The binder covers a mixed surface on the target, a phosphatidylethanolamine-binding protein from unclassified Bdellovibrionales. Exposed strands supply most of this surface and loops border it. It is rich in charge, with both basic and acidic side chains, and has a few greasy patches between them. All structures and binding outcomes here are computed, not measured, and may be mistaken.

Target sequence: MDSVSLGSHRELPTKHTADGANHSPPLSWSGIPPYTEELVLLCIDLDSENTPYIHWLVYRIPANSRGLPAGITGGDEIPQVLGALQGRNSAGTLGYVGPNPPYDVGWHHYSFRLYALDQALNDLRPGMSWEELSKLMTGHILQKAELLTRFRRTLAYAV

Starting binder, a 74-residue miniprotein: MILRGLTKEQLEKLVSFISETLGFELLSYKYDKEDNMVQASLRKGNILISIDGLFDEEDEDDNIVSIEAFYKKQ

On the target, the basic residues are Arg10, Arg113, Lys144 and Arg150, the acidic ones are Asp47, Asp118 and Glu146, and Leu46, Ile141, Leu142 and Leu148 add nonpolar surface. The starting binder meets them mainly through its strands. Arg4 on strand 1 pairs with Asp47, next to Ile2 on Leu46. Asp52 on strand 4 pairs with Lys144. On strand 5, Ile64 rests on Leu46 and His109, Glu68 forms salt bridges with Arg113 and Lys144, and Phe70 covers Tyr115, Ile141 and Lys144. In the loops, Asp35 pairs with Arg10, Asp56 and Asp62 with Arg150, and Lys72 with Asp118.

## Step 1: Arg4Leu/Leu54Gln

Arg4Leu/Leu54Gln may render the binder much less potent at binding the target than the starting design, which remains the working design. Before the change, Arg4 on strand 1 forms a salt bridge with target Asp47 and a side-chain hydrogen bond to the backbone of Leu46, while Leu54 on strand 4 lies against Arg10 and Leu148. The model does not place the variant reliably, so its new contacts cannot be read. A plausible reason is that leucine cannot pair with Asp47 and glutamine is a poorer match for Leu148, but the two effects are not separated.

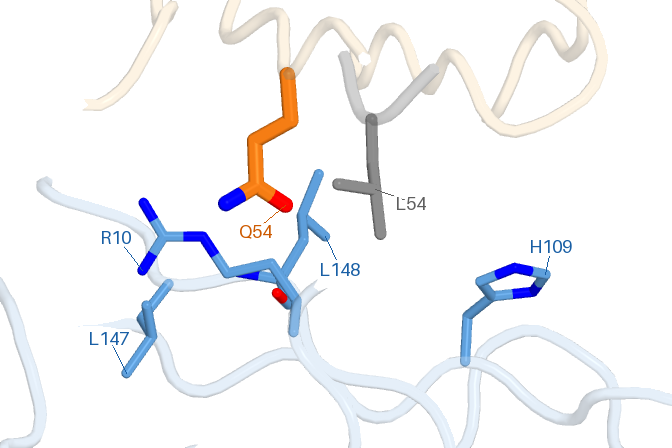
Close-up of Leu54Gln, with the old side chain in gray, the new one in orange and target residues Arg10, His109, Leu147 and Leu148 in blue. Here and below, any dashes link polar atoms that lie close in one sampled model; the text follows the consensus of the predictions, so the two can differ.

## Step 2: Asp35Glu/Glu68Trp

Given Asp35Glu/Glu68Trp, the variant is expected to fall far short of the working design, which is kept. In its loop, Glu35 preserves both the salt bridge and the packing that Asp35 makes with target Arg10. The contacts change more on strand 5. Glu68 forms salt bridges with Arg113 and Lys144 and a hydrogen bond to Tyr115; Trp68 still covers Arg113 and Lys144 but has none of these polar links. Salt bridges from binder Asp52 and Asp62 also disappear. The likely problem is an uncharged ring facing two basic residues.

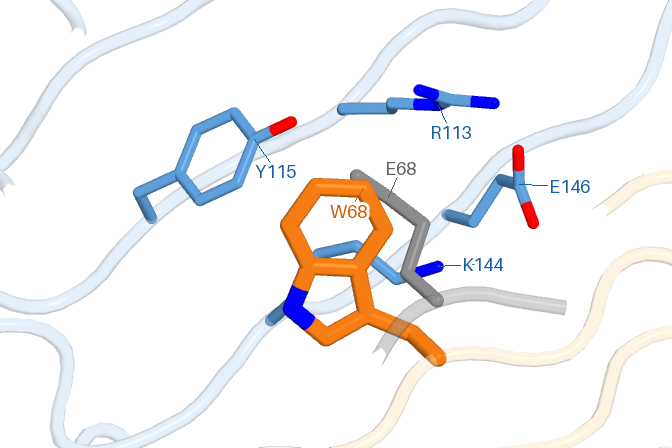
Close-up of Glu68Trp beside target residues Arg113, Tyr115, Lys144 and Glu146.

## Step 3: Asp35Asn/Lys72Arg

With Asp35Asn/Lys72Arg, the binder's engagement with the target likely intensifies, and the variant becomes the working design. Asn35 exchanges the salt bridge with target Arg10 for a hydrogen bond and still packs against it. In the loop after strand 5, Arg72 keeps the salt bridge with Asp118 and the packing on Leu142. The positive charge that suits Asp118 is therefore retained, but the contacts do not show why the pair is predicted to do better, or which member matters.

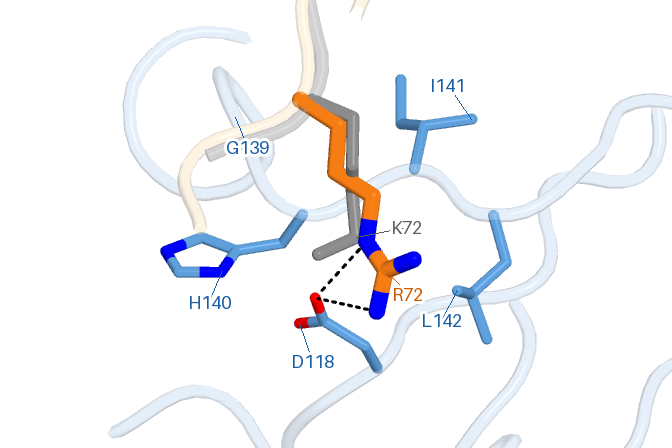
Close-up of Lys72Arg near target residues Asp118, Gly139, His140, Ile141 and Leu142.

## Step 4: Arg43Asn/Phe70Arg

Carrying Arg43Asn/Phe70Arg, the binder is predicted to be strongly impaired in binding relative to the working design, which stays in place. Arg43 on strand 3 only grazes target Leu142, and Asn43 loses even that. On strand 5, Phe70 covers Tyr115, Ile141 and Lys144. Arg70 instead reaches Ile141 and Gln143, with side-chain hydrogen bonds to the backbone of Ile141 and Leu142. These new bonds do not appear to compensate, perhaps because a positive charge replaces an aromatic ring close to the like-charged Lys144.

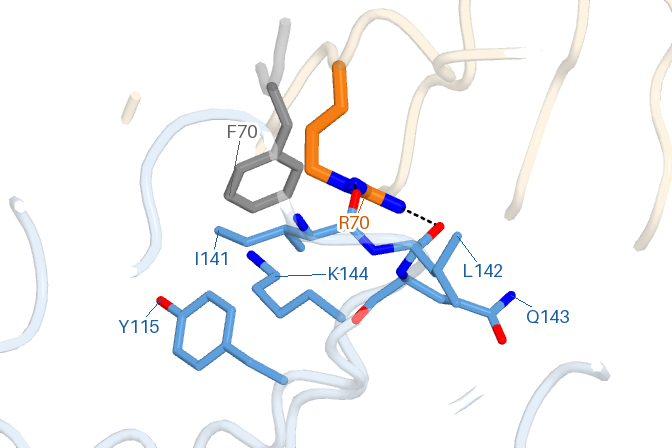
Close-up of Phe70Arg with target residues Tyr115, Ile141, Leu142, Gln143 and Lys144.

## Step 5: Arg4Tyr/Glu57Lys

Arg4Tyr/Glu57Lys may render the binder less potent at binding the target than the working design, which is unchanged. Tyr4 keeps the side-chain hydrogen bond to the backbone of target Leu46 and packs on Asp47, but a hydrogen bond to Asp47 replaces the salt bridge. Glu57, in a loop, has no steady partner, whereas Lys57 rests on His9. The hydrogen bond from Asn35 to Arg10 is lost as well. Loss of the positive charge opposite Asp47 is a reasonable explanation, though Lys57 may contribute.

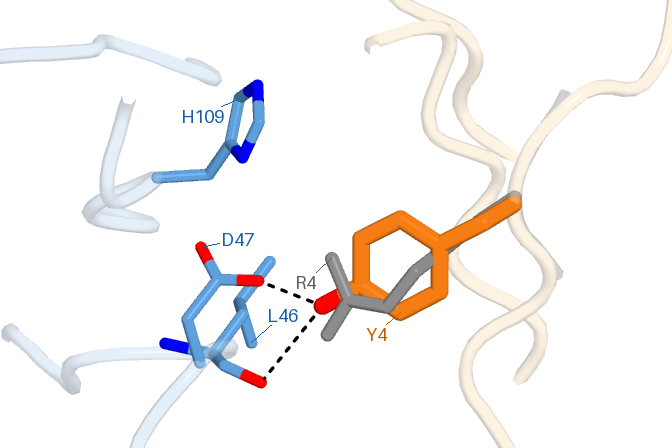
Close-up of Arg4Tyr beside target residues Leu46, Asp47 and His109.

## Step 6: Gly53Tyr/Phe70Trp

Given Gly53Tyr/Phe70Trp, the variant is expected to fall far short of the working design, which is retained. Gly53 on strand 4 has only slight contact with target Leu148, and Tyr53 has no steady contact. Trp70 remains on Ile141 and Lys144, adds Gln143 and gains a hydrogen bond to the backbone of Ile141, but leaves Tyr115. Elsewhere, Met37 loses its packing on Arg10, and Asp62 its backbone hydrogen bond to His109. The larger side chains may disturb the fit, but the contacts do not say which one is responsible.

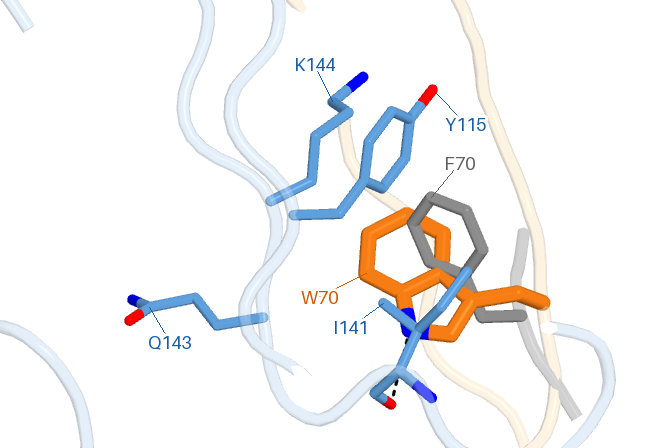
Close-up of Phe70Trp with target residues Tyr115, Ile141, Gln143 and Lys144.

## Step 7: Asp56Ser/Glu68Phe

With Asp56Ser/Glu68Phe, the binder's engagement with the target likely fades sharply, and the working design stands. Asp56, in a loop, forms a salt bridge with target Arg150 that Ser56 cannot make. On strand 5, Phe68 packs on Arg113, Lys144 and Glu146, but the salt bridges of Glu68 and its hydrogen bond to Tyr115 are gone. Glu58 gains a salt bridge with Arg152, while Asp52 loses its own with Lys144. The probable cause is the removal of two acidic side chains from a basic region.

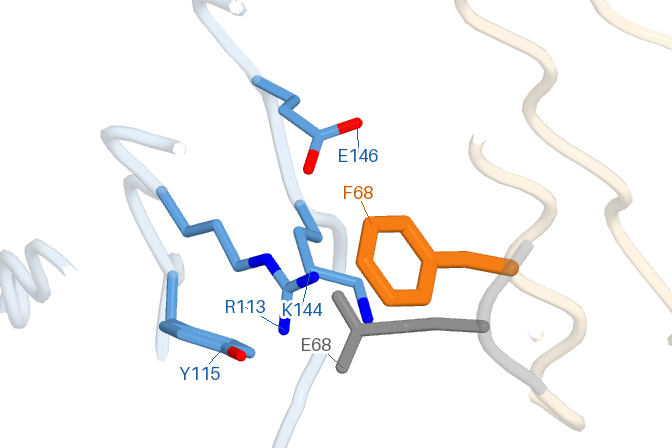
Close-up of Glu68Phe beside target residues Arg113, Tyr115, Lys144 and Glu146.

## Step 8: Gly53Leu/Glu57Asp/Lys73Trp

Carrying Gly53Leu/Glu57Asp/Lys73Trp, the binder is predicted to be strongly impaired in binding relative to the working design, which is kept. Beforehand, Gly53 hardly meets target Leu148 and Glu57 has no lasting contact. Lys73, near the end of the chain, packs on Gly139 and shares a backbone-to-backbone hydrogen bond with it. The variant's placement on the target is too uncertain to interpret, so nothing in the contacts explains the result or separates the three substitutions.

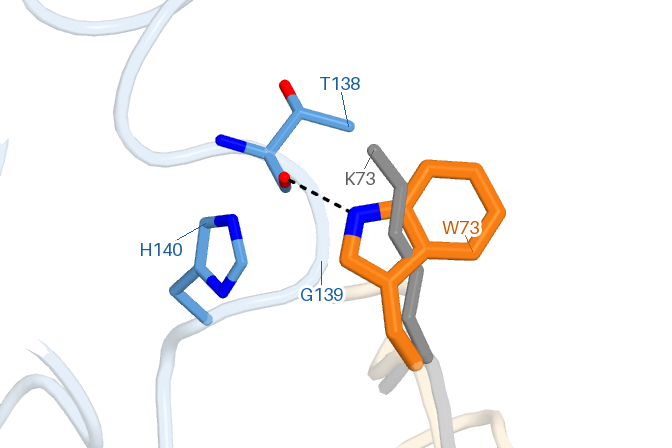
Close-up of Lys73Trp near target residues Thr138, Gly139 and His140.

## Step 9: Gln39Asn/Glu60Val/Ser66His

Gln39Asn/Glu60Val/Ser66His may render the binder less potent at binding the target than the working design, which is unchanged. Asn39 on strand 3 keeps the side-chain hydrogen bond to the backbone of target Glu146, and position 60 touches nothing steadily before or after. On strand 5, His66 retains the hydrogen bonds of Ser66 to Arg113 and Glu146 and also packs on both. Meanwhile, neighboring Glu68 loses its salt bridge with Arg113. The bulkier histidine may crowd that pairing, although Asn35 also loses its hydrogen bond to Arg10.

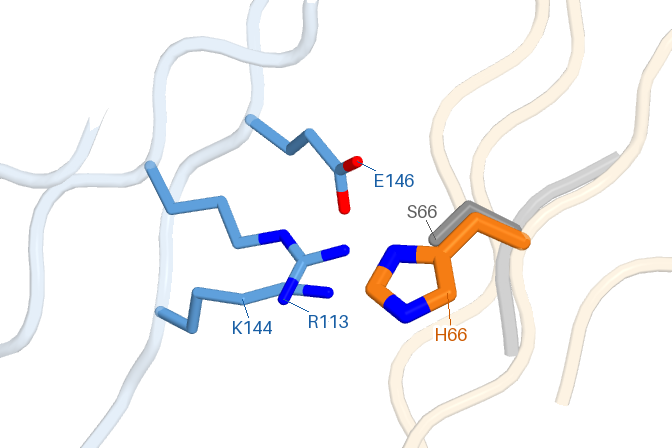
Close-up of Ser66His with target residues Arg113, Lys144 and Glu146.

## Step 10: Asn35Lys/Asp62Trp/Tyr71Asp

Given Asn35Lys/Asp62Trp/Tyr71Asp, the variant is expected to fall short of the working design, which remains. Lys35 finds a salt bridge with target Asp2 but sits close to the like-charged Arg10. In its loop, Asp62 forms a salt bridge with Arg150; Trp62 gives that up for packing on Gly106 and Trp107, while its backbone hydrogen bond to His109 persists. Position 71 still only skims Gly139, and Lys73 loses its contacts there. Unfavorable charge changes at positions 35 and 62 offer a likely reason, but their shares are unknown.

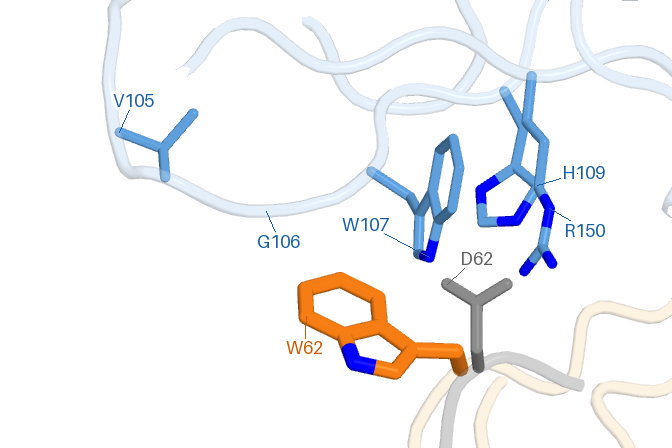
Close-up of Asp62Trp beside target residues Val105, Gly106, Trp107, His109 and Arg150.

## Step 11: Glu68Gln/Lys73Asp

With Glu68Gln/Lys73Asp, the binder's engagement with the target likely fades, and the working design is not replaced. Gln68 still packs on target Arg113 and Lys144 and hydrogen-bonds to Arg113 and Tyr115, but it carries no charge, so both salt bridges vanish. Asp73 keeps the packing and the backbone-to-backbone hydrogen bond with Gly139. The lost charge at position 68 is the clearest change and may explain the result, though Lys73Asp also alters charge.

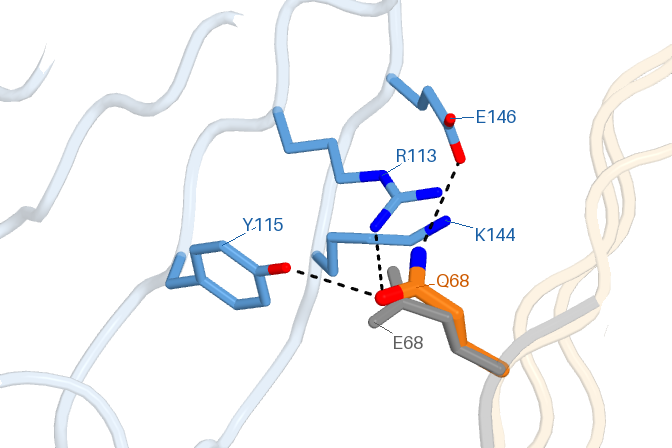
Close-up of Glu68Gln with target residues Arg113, Tyr115, Lys144 and Glu146.

## Step 12: Phe55Val/Glu68Asp/Arg72Lys

Carrying Phe55Val/Glu68Asp/Arg72Lys, the binder is predicted to be strongly impaired in binding relative to the working design, which is retained. Asp68 keeps the salt bridges with target Arg113 and Lys144 but loses the packing on them and the hydrogen bond to Tyr115. Lys72 holds its salt bridge with Asp118 without the packing on Leu142. Position 55 on strand 4 has no steady target contact in either form. Aspartate's shorter side chain may cover less of the surface, but Phe55Val could also matter in ways the contacts do not reveal.

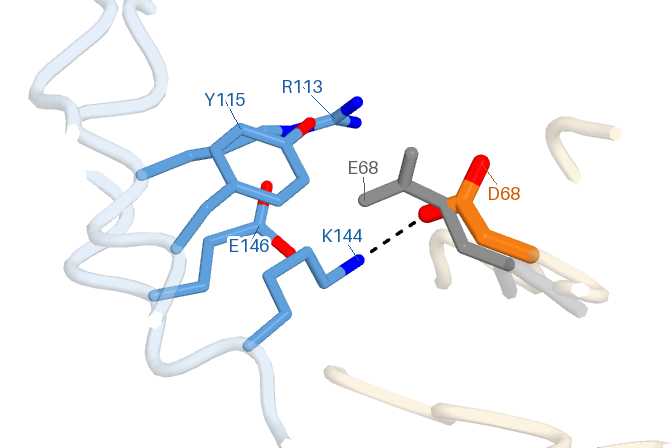
Close-up of Glu68Asp beside target residues Arg113, Tyr115, Lys144 and Glu146.

## Step 13: Ile2Val/Arg43Gln/Ile64Met

Ile2Val/Arg43Gln/Ile64Met may render the binder much less potent at binding the target than the working design, which stays in place. Val2 on strand 1 still packs on target Leu46. Gln43 loses the faint contact of Arg43 with Leu142. On strand 5, Ile64 covers both Leu46 and His109, whereas Met64 touches only His109. Less nonpolar contact with Leu46 may contribute, but these modest losses do not fully account for so large a predicted drop.

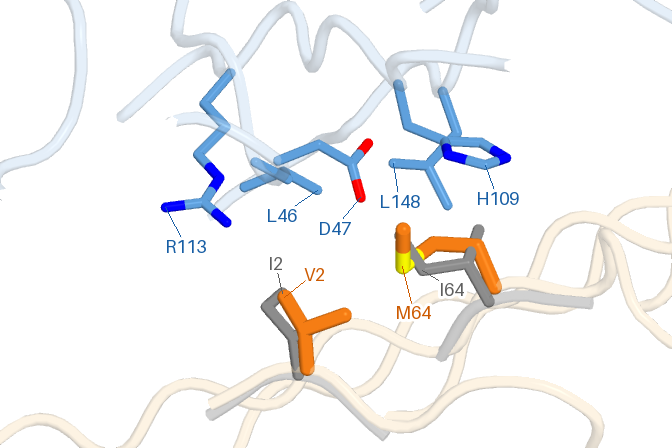
Close-up of Ile64Met and Ile2Val with target residues Leu46, Asp47, His109, Arg113 and Leu148.

## Step 14: Asn35Tyr/Phe70Glu

Given Asn35Tyr/Phe70Glu, the variant is expected to fall far short of the working design, which is kept. Asn35 starts with a hydrogen bond to target Arg10 and packing against it, and Phe70 starts on Tyr115, Ile141 and Lys144. The variant has no trustworthy modelled placement, so its replacement contacts remain unknown. One likely factor is that glutamate puts a charge where an aromatic ring had covered Tyr115 and Ile141; the part played by Tyr35 is unclear.

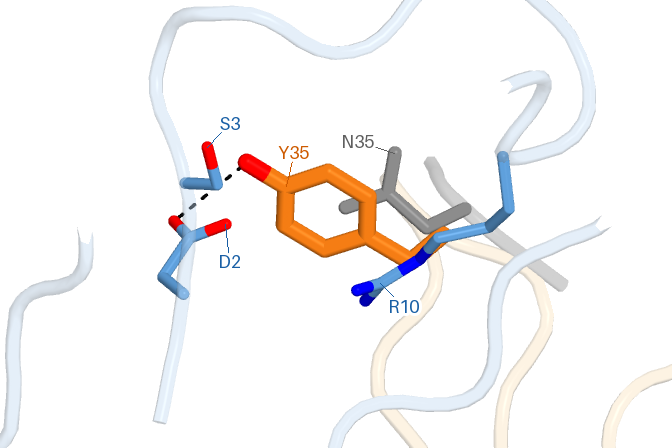
Close-up of Asn35Tyr near target residues Asp2, Ser3 and Arg10.

## Step 15: Met37Gln/Gln39Asn/Tyr71Glu

With Met37Gln/Gln39Asn/Tyr71Glu, the binder's engagement with the target likely intensifies, and the variant becomes the working design. On strand 3, Met37 merely packs on target Arg10, while Gln37 hydrogen-bonds to Arg10 and, through its side chain, to the backbone of Glu146. Asn39 keeps its predecessor's side-chain hydrogen bond to that same backbone. Glu71 touches Gly139 as lightly as Tyr71 did. Asp32 gains a salt bridge with Arg10, and Asn35 gives up its hydrogen bond there. Polar groups at position 37 plausibly suit this polar patch, but the three substitutions are not tested apart.

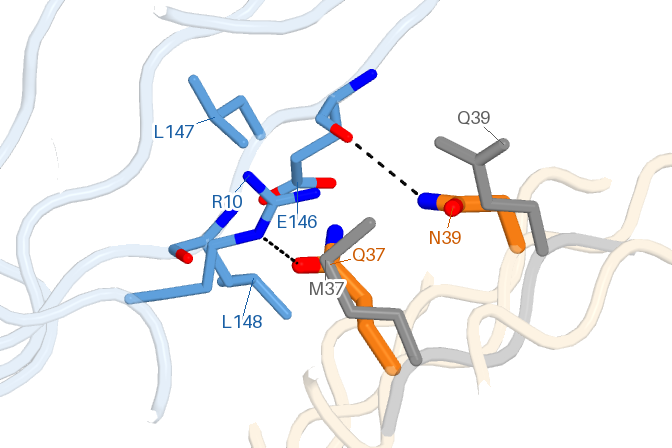
Close-up of Met37Gln and Gln39Asn beside target residues Arg10, Glu146, Leu147 and Leu148.

## Step 16: Ile2Val/Tyr31Phe/Asp52Asn

Carrying Ile2Val/Tyr31Phe/Asp52Asn, the binder is predicted to be about unchanged in binding relative to the working design, which is not replaced. Val2 again packs on target Leu46, and position 31 on strand 2 has no steady contact in either form. On strand 4, Asp52 pairs with Lys144 but lies near the like-charged Glu146. Asn52 loses the salt bridge and gains a hydrogen bond to Glu146. That exchange may roughly balance, which would fit the result.

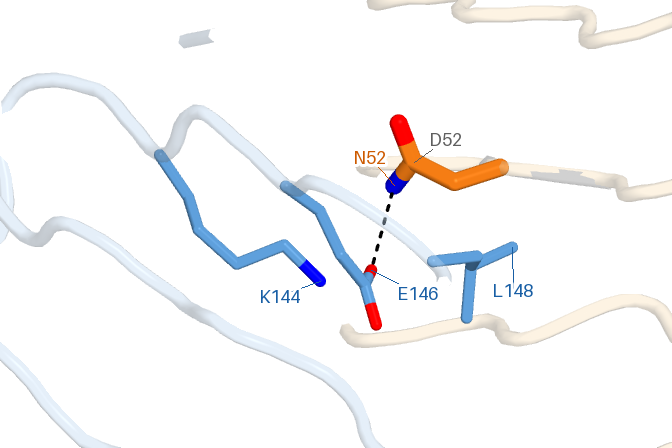
Close-up of Asp52Asn with target residues Lys144, Glu146 and Leu148.

## The final design

The best design overall is the one from step 15. It carries Asp35Asn, Met37Gln, Gln39Asn, Tyr71Glu and Lys72Arg, and is predicted to bind better than the starting binder.

Final binder sequence: MILRGLTKEQLEKLVSFISETLGFELLSYKYDKENNQVNASLRKGNILISIDGLFDEEDEDDNIVSIEAFERKQ

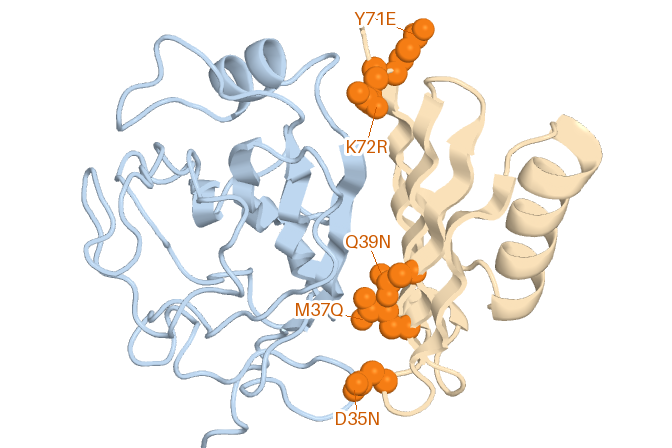
The whole final complex, with the target in pale blue, the binder in pale orange and the side chains that differ from the start as orange spheres.

## What this target wants from a binder

The predictions favor a binder whose charges answer those of the target. Position 68 gives the most consistent lesson: glutamate faces Arg113, Lys144 and Tyr115, and tryptophan, phenylalanine, glutamine and aspartate all fare worse there, though always alongside other substitutions. Both acidity and reach seem to matter. Arginine at position 4 suits Asp47, and acidic residues at 56 and 62 suit Arg150, with the same caution about combined changes.

Position 70 appears to need phenylalanine over Tyr115 and Ile141; arginine, glutamate and even tryptophan accompany large predicted losses. Isoleucine at 64 and leucine at 54 supply nonpolar cover and are best kept. Position 2 seems to accept valine, which appears in a variant that holds steady.

Near Arg10 and the backbone of Glu146, polar side chains at 35, 37 and 39 fit the improved designs, although Gln39Asn also appears in a weaker one. A positive side chain at 72 suits Asp118, with arginine present in both improvements. Position 52 tolerates asparagine in the combination tried.

The predictions advise against placing uncharged rings opposite the basic residues, charges where Phe70 sits, or bulk at Gly53. The last warning is tentative, since no substitution there is tested alone.